The target, a eukaryotic glucosyltransferase 24 catalytic domain-containing protein: MFLDVLFPLDVRKMIYVDADQIVLTDLMELMELDLGGAPYGFTPFCDSRTSMEGFRFWKKGYWANHLAGRKYHISALYVIDLVKFRQIAAGDRLRGQYQGLSSDPNSLSNLDQDLPNNMIHQVRIKSLPQEWLWCETWCDDASKPYAKTIDLVS

The starting minibinder, 67 residues long: QRRYTIRRFLIILEYRDKNGKTKYFAATIYLYQDDDGRAGASVRIVDGDDDDIADLLRRRLRRLLRQ

The site centered on the target's strand from Arg12 to Asp18. The binder's first strand paired with it through backbone hydrogen bonds, while the binder's helix lay against target Leu6, Phe7 and Pro8. Target Leu27, Met28 and Met31 offered another nonpolar patch. All structures and effects here were computed, not measured, by comparing predicted interfaces. Each variant was built on and compared with the best design so far, called the reference.

The R7H+I12V+R16I variant's predicted affinity stayed level with the reference. On the binder's first strand, His7 kept arginine's hydrogen bond to target Tyr16 but lost its salt bridge to Asp112. The shorter Val12 still touched target Met31, though not Leu27, and Ile16 removed a positive charge beside target Arg12.

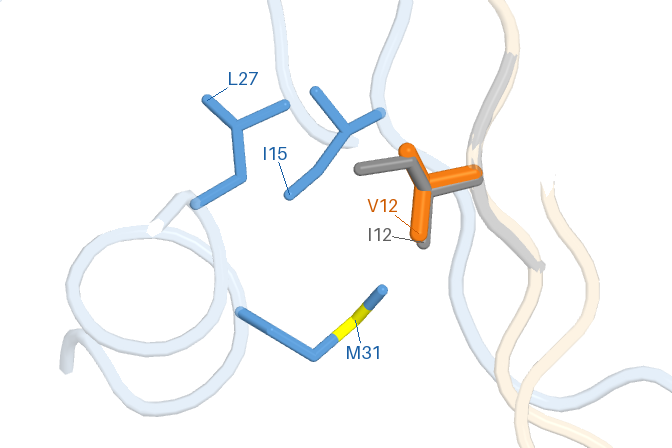
I12V beside target Ile15, Leu27 and Met31, with the old side chain gray, the new one orange and target residues blue. These views use one predicted model apiece and draw its polar contacts as dashes; some don't hold up in repeat predictions, and the text doesn't count them.

The I12V+R16I variant was expected to bind about as well as the reference. Binder Ile16 retained the backbone hydrogen bond to target Asp10 and still rested on Arg12. Relieving the charge repulsion there brought no evident benefit, at least alongside the smaller Val12.

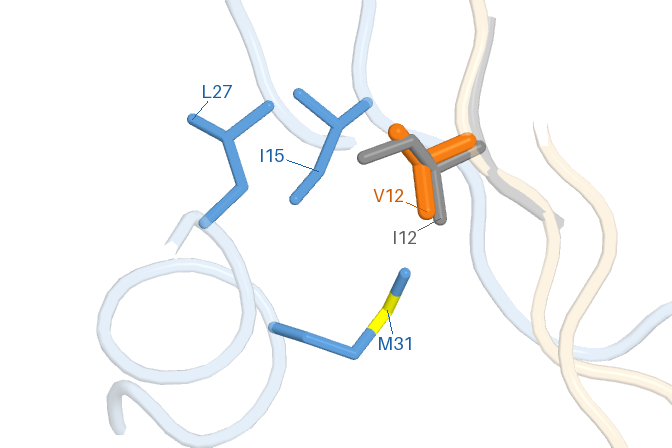
I12V with target Ile15, Leu27 and Met31.

I11M+R16K+L56N left the binder sticking just as before in the model. Binder Met11 reached beyond target Phe7 to Met14, and Lys16 stayed against target Arg12. In the binder's helix, polar Asn56 only grazed target Pro8, and Arg60 lost its hydrogen bond to target Leu6. Gains and losses may have canceled.

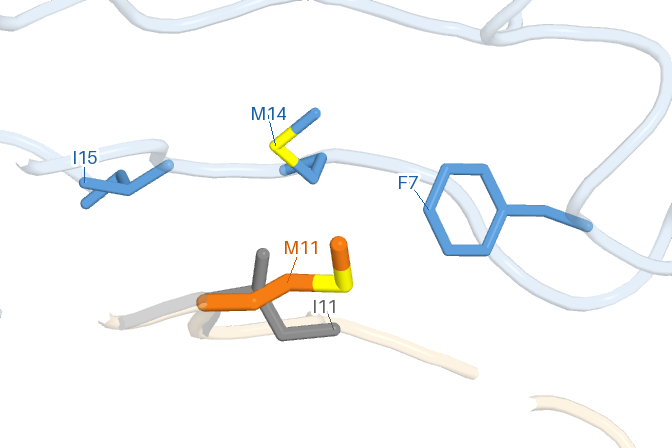
I11M near target Phe7, Met14 and Ile15.

With R8F+E14Y, the binder was predicted to grip the target worse. Both aromatic residues preserved the strand pairing. Binder Phe8 lay on target Ala19 as arginine had, and Tyr14 added target Arg12 to its packing against Lys13 and Met31. These contacts did not explain the decline.

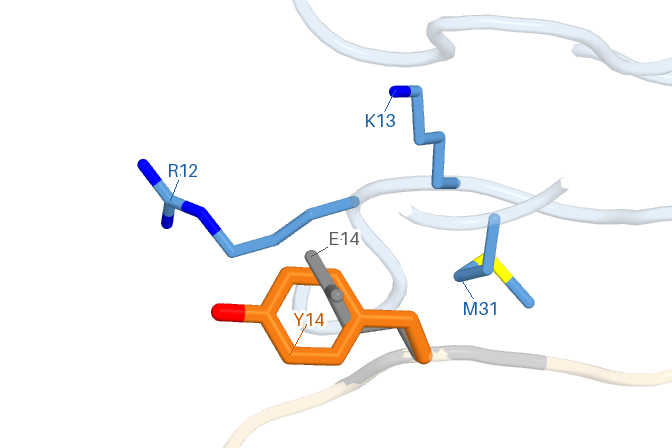
E14Y among target Arg12, Lys13 and Met31.

For the binder carrying I12V+K23R, modelled association was on par with the reference. Val12 again gave up target Leu27 while holding Met31. Position 23, on the binder's second strand, remained positive and made no lasting target contact.

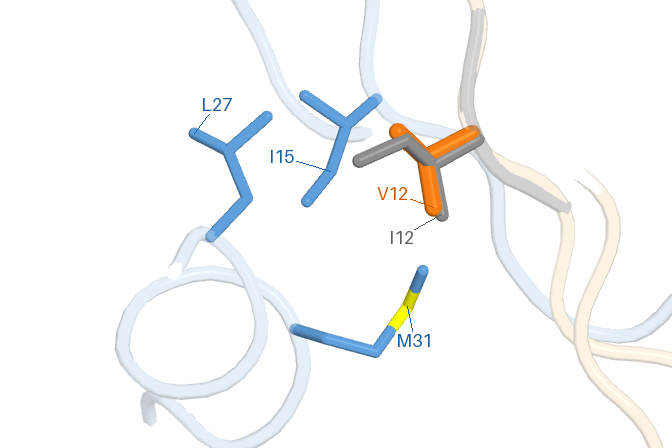
I12V facing target Ile15, Leu27 and Met31.

R7Y+Y15D+L61F was predicted to be a major setback. Binder Tyr7 hydrogen-bonded to and packed against target Tyr16 but lost the Asp112 salt bridge, while Phe61 stayed on target Leu6. Binder Asp15 replaced an aromatic ring on target Val11 with a negative charge close to target Asp10. That repulsion was a plausible cause, though it was not tested alone.

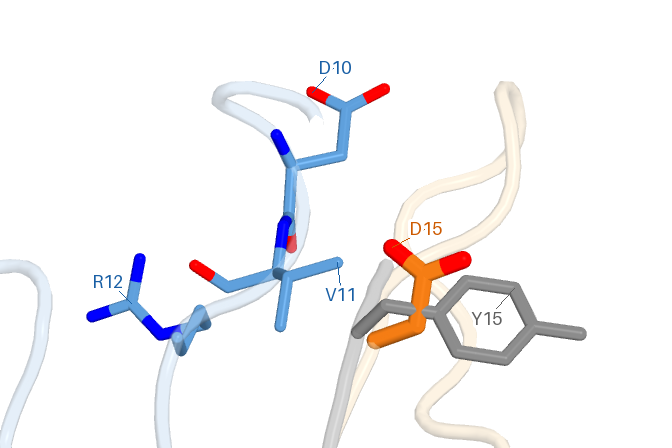
Y15D beside target Asp10, Val11 and Arg12.

The R7H+I12V variant's computed affinity matched the reference. Binder His7 again held target Tyr16 without bridging to Asp112, and Val12 held target Met31 without Leu27. Both lost contacts therefore seemed dispensable.

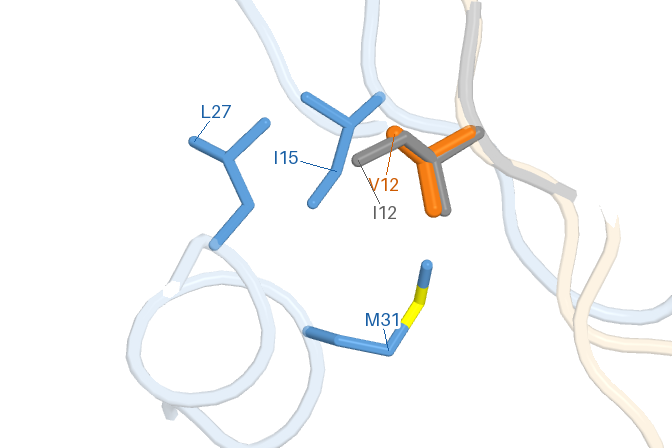
I12V near target Ile15, Leu27 and Met31.

The I12F+Y15N variant was expected to bind less avidly than the reference. Binder Phe12 spread over target Ile15, Leu27, Met28 and Met31, but binder Tyr24 lost its contact with Met31, perhaps crowded out. Asn15 touched target Asp10 and Val11, offering less nonpolar surface than tyrosine. Either mutation could have been responsible.

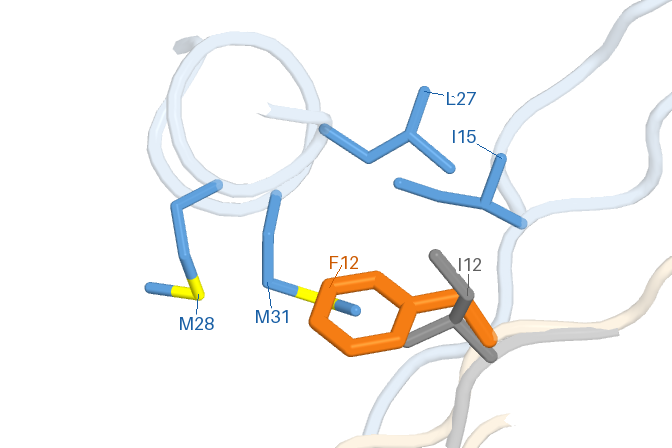
I12F against target Ile15, Leu27, Met28 and Met31.

R8Q+I12V+D47K made the binder stick more tightly in the model. Binder Gln8 kept arginine's backbone bond and packing with target Ala19, Val12 behaved as before, and Lys47, on the third strand, had no stable target contact. Since I12V had appeared in several neutral variants, the charge changes were the likelier contributors, although no new contact showed how. This variant became the reference.

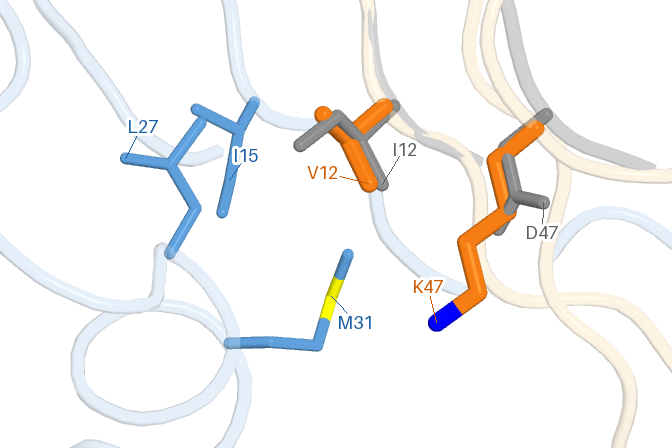
I12V and D47K, with target Ile15, Leu27 and Met31.

With V12R+E14D, the predicted grip was far worse. Binder Arg12 formed a salt bridge to target Asp26, but brought a charged side chain into the nonpolar patch around Met31, and binder Tyr24 lost target Met28. The shortened Asp14 kept glutamate's backbone bonds and Met31 contact. The cost of shielding a charge from water may have outweighed the new bridge.

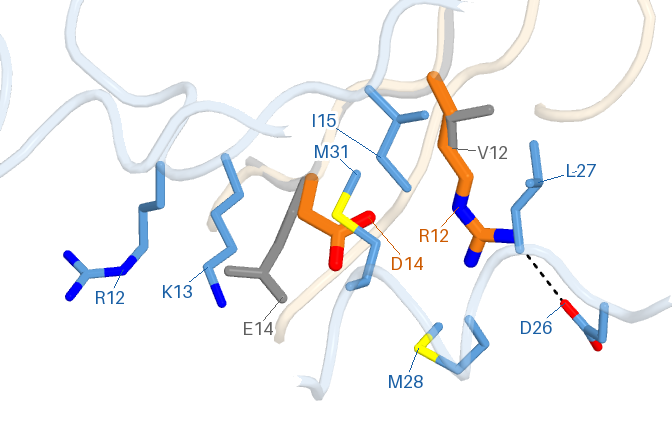
V12R and E14D amid target Arg12, Lys13, Ile15, Asp26 and Met31.

For the binder carrying R7L+E14S, computed association was disfavored relative to the reference. Leu7 could not hydrogen-bond to target Tyr16 and merely brushed Asp18. Ser14 maintained the strand pairing and touched target Lys13 and Met31. Binder Leu57 also lost target Leu6 as Leu64 gained it, so the cause could not be localized.

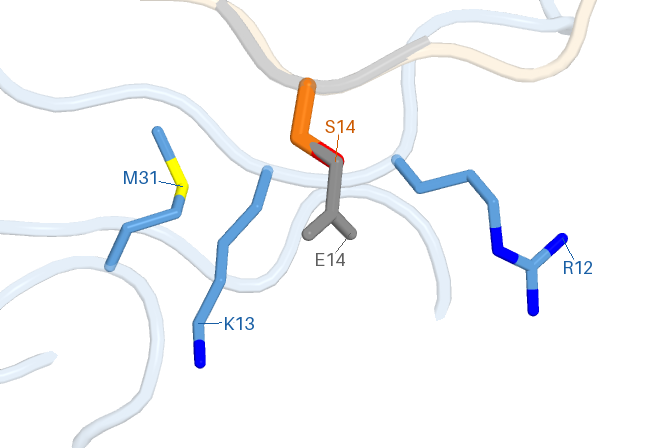
E14S beside target Arg12, Lys13 and Met31.

L10E+I11R was a severe setback by prediction, yielding no reliable binding pose. Binder Leu10 had paired with and packed against target Val17, and Ile11 had rested on target Phe7. Charges probably suited this nonpolar center of the paired strands poorly.

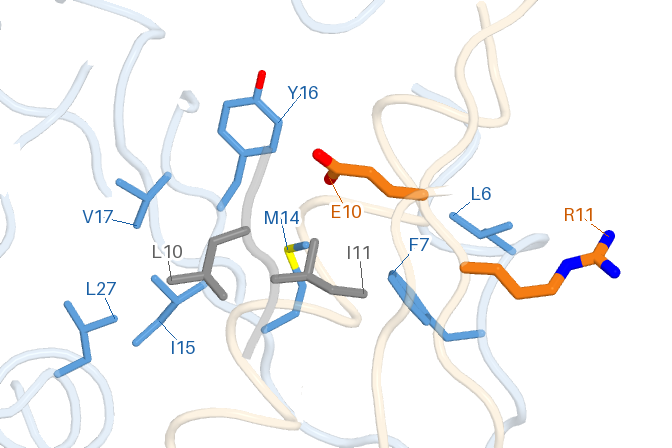
L10E and I11R laid onto the reference pose, near target Phe7, Met14, Tyr16 and Val17.

The L57Y+Q67L variant's predicted affinity sank below the reference. Binder Leu57 had nestled against target Leu6 and Phe7, whereas the larger tyrosine lay on Pro8 and Val11 and hydrogen-bonded to Asp10. Binder Leu56 lost target Pro8, and Arg60 lost its bonds to the backbone of target Val5 and Leu6, suggesting a displaced helix. Terminal Leu67 made no persistent target contact.

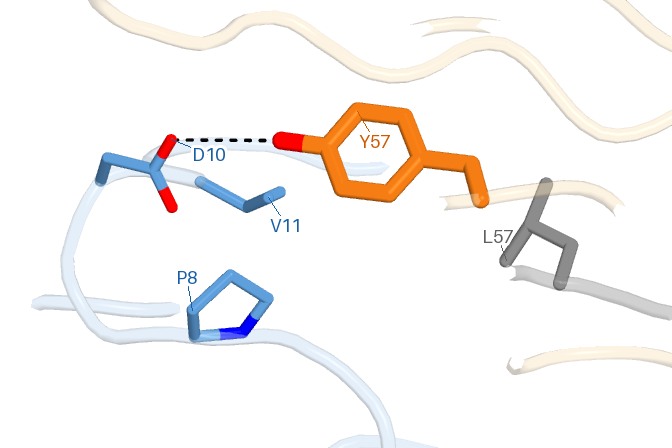
L57Y by target Pro8, Asp10 and Val11, with the old binder laid onto the new pose.

The A26T+I53L variant was expected to bind more avidly than the reference. In the binder's helix, Leu53 packed against target Pro8, which isoleucine had not steadily reached, and on the first strand Val12 gained target Ile15. Thr26, on the second strand, stayed out of contact. Covering more of the proline's nonpolar ring plausibly helped, though neither mutation was isolated. Both were carried into the new reference.

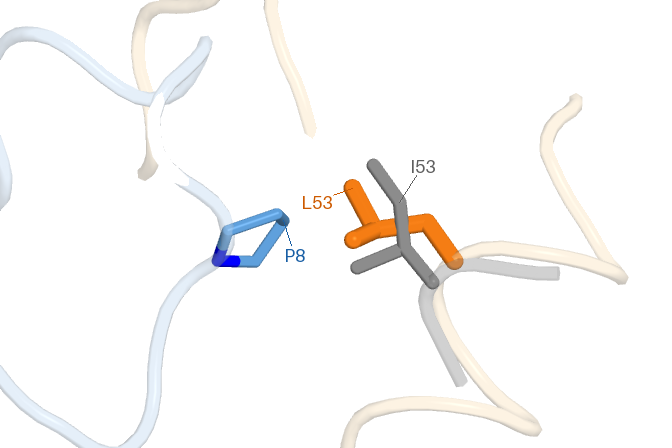
I53L beside target Pro8.

R7H+E14K+L61M left the binder sticking as tightly as before in the model. Binder His7 again kept target Tyr16 without Asp112, and Met61 took over leucine's contact with target Leu6. Lys14 packed along target Lys13 and Met31, while binder Tyr24 lost Met31. Position 14 apparently did not require a negative charge.

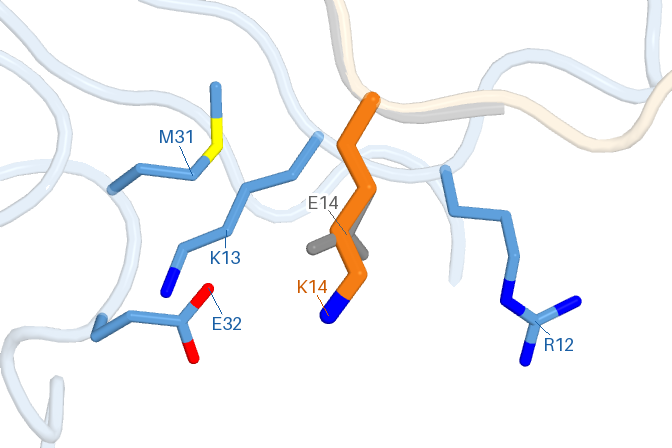
E14K among target Arg12, Lys13, Met31 and Glu32.

With L10F+I11M+R60Q, the binder was predicted to grip worse. Binder Phe10 added packing against target Val17 and Ala19, and Met11 again reached target Met14. Gln60 stayed on target Leu6 but lost arginine's hydrogen bond to its backbone. Both I11M and the loss of that bond had occurred in a neutral variant, so the bulk of Phe10 or the missing charge at position 60 was more suspect.

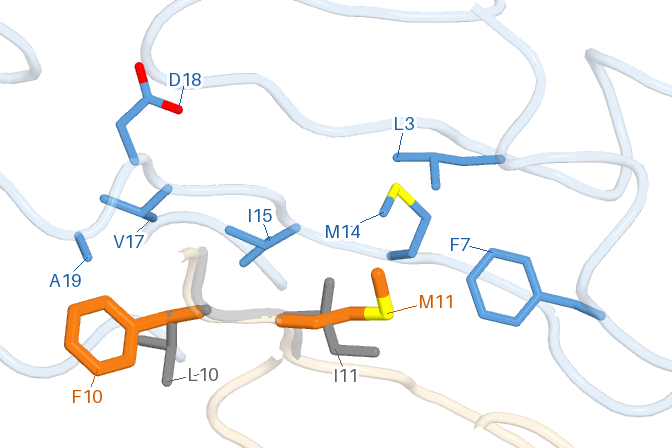
L10F and I11M near target Phe7, Met14, Val17 and Ala19.

For the binder carrying L13K+E14L+L64V, modelled association was strongly disfavored, with no trustworthy pose. Binder Leu13 had sat among target Phe7, Val11 and Met14, a greasy cluster ill suited to lysine. That mismatch was a likely cause, but Glu14 on target Met31 and Leu64 on target Leu6 were replaced too.

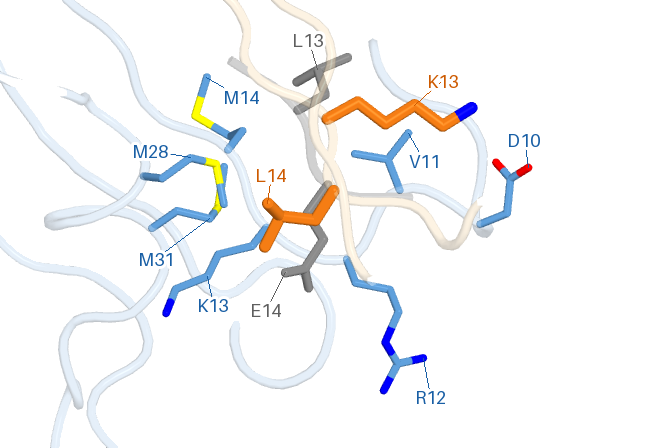
L13K and E14L laid onto the reference pose, near target Val11, Lys13, Met14 and Met31.

I29V+G40D+D50N was predicted to be an improvement. These positions, on the binder's second strand, third strand and a loop, had no consistent target contact before or after. Binder Arg7 even lost its salt bridge to target Asp112, and Ile11 lost target Phe7. The contacts left the gain unexplained, although an effect on the binder's own fold was possible. This variant became the reference.

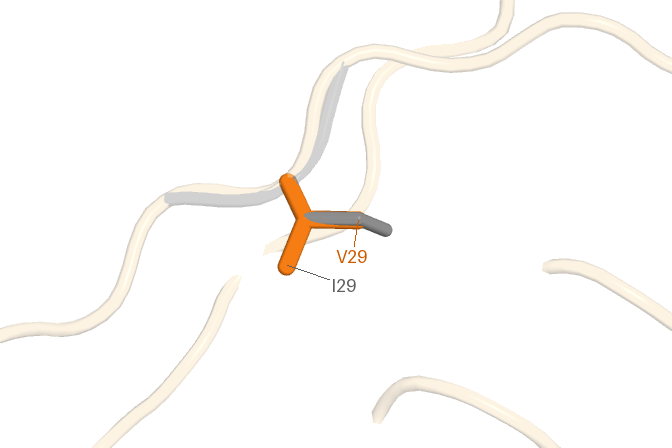
I29V, with no target residue close enough to draw.

The R7K+L56I+L57I variant's computed affinity stayed level with the reference. Binder Lys7 scarcely reached target Tyr16, to which arginine had hydrogen-bonded. Ile56 kept target Pro8, and Ile57 kept Phe7 but not Leu6. Binder Arg60 shifted its hydrogen bond from target Leu6 to Phe7, and Ile11 regained Phe7, suggesting that the interface could absorb such conservative swaps.

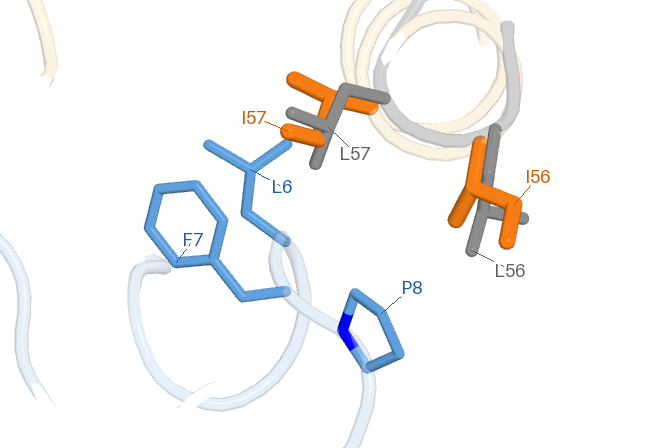
L56I and L57I against target Leu6, Phe7 and Pro8.

The best design combined R8Q+I12V+A26T+I29V+G40D+D47K+D50N+I53L. It had a confidently modelled interface and was predicted to bind far better than the starting binder.

Its sequence: QRRYTIRQFLIVLEYRDKNGKTKYFTATVYLYQDDDGRADASVRIVKGDNDDLADLLRRRLRRLLRQ

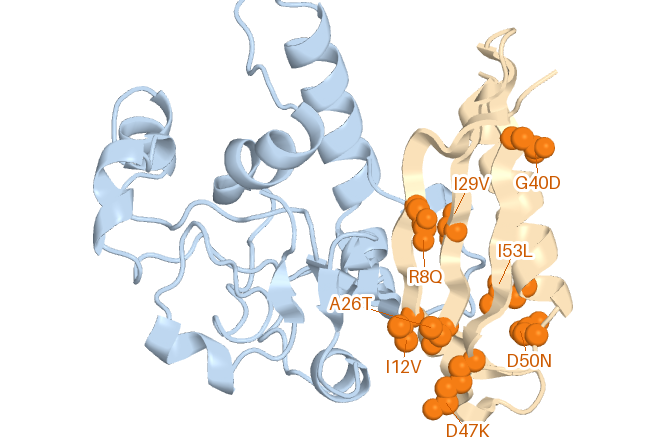
The final complex, with the target pale blue, the binder pale orange and side chains that differ from the start as orange spheres.

For this target, the predictions favored a strand whose backbone paired, through binder positions 8, 10, 12, 14 and 16, with the target between Asp10 and Ala19. Its center suited moderate nonpolar side chains: leucine at 10, isoleucine or methionine at 11, valine or isoleucine at 12, and leucine at 13 against target Phe7, Val11 and Met14. Aromatic binder residues completed the packing, with Phe9 on target Tyr16, Tyr15 on Val11, and Tyr24 on Met28 and Met31. Long polar side chains suited position 14, and position 7 accepted arginine, histidine or lysine.

On the helix, the predictions favored aliphatic residues at 53, 56, 57 and 61 covering target Leu6, Phe7 and Pro8, with binder Arg60 reaching the target's backbone. They disfavored variants with charges at binder positions 10 to 13, an acid near target Asp10, or aromatic rings at 10, 12, 14 or 57, although each such mutation came with others. Extra contacts did not ensure better predicted binding, and every gain included mutations outside the interface, so those positions deserved attention too.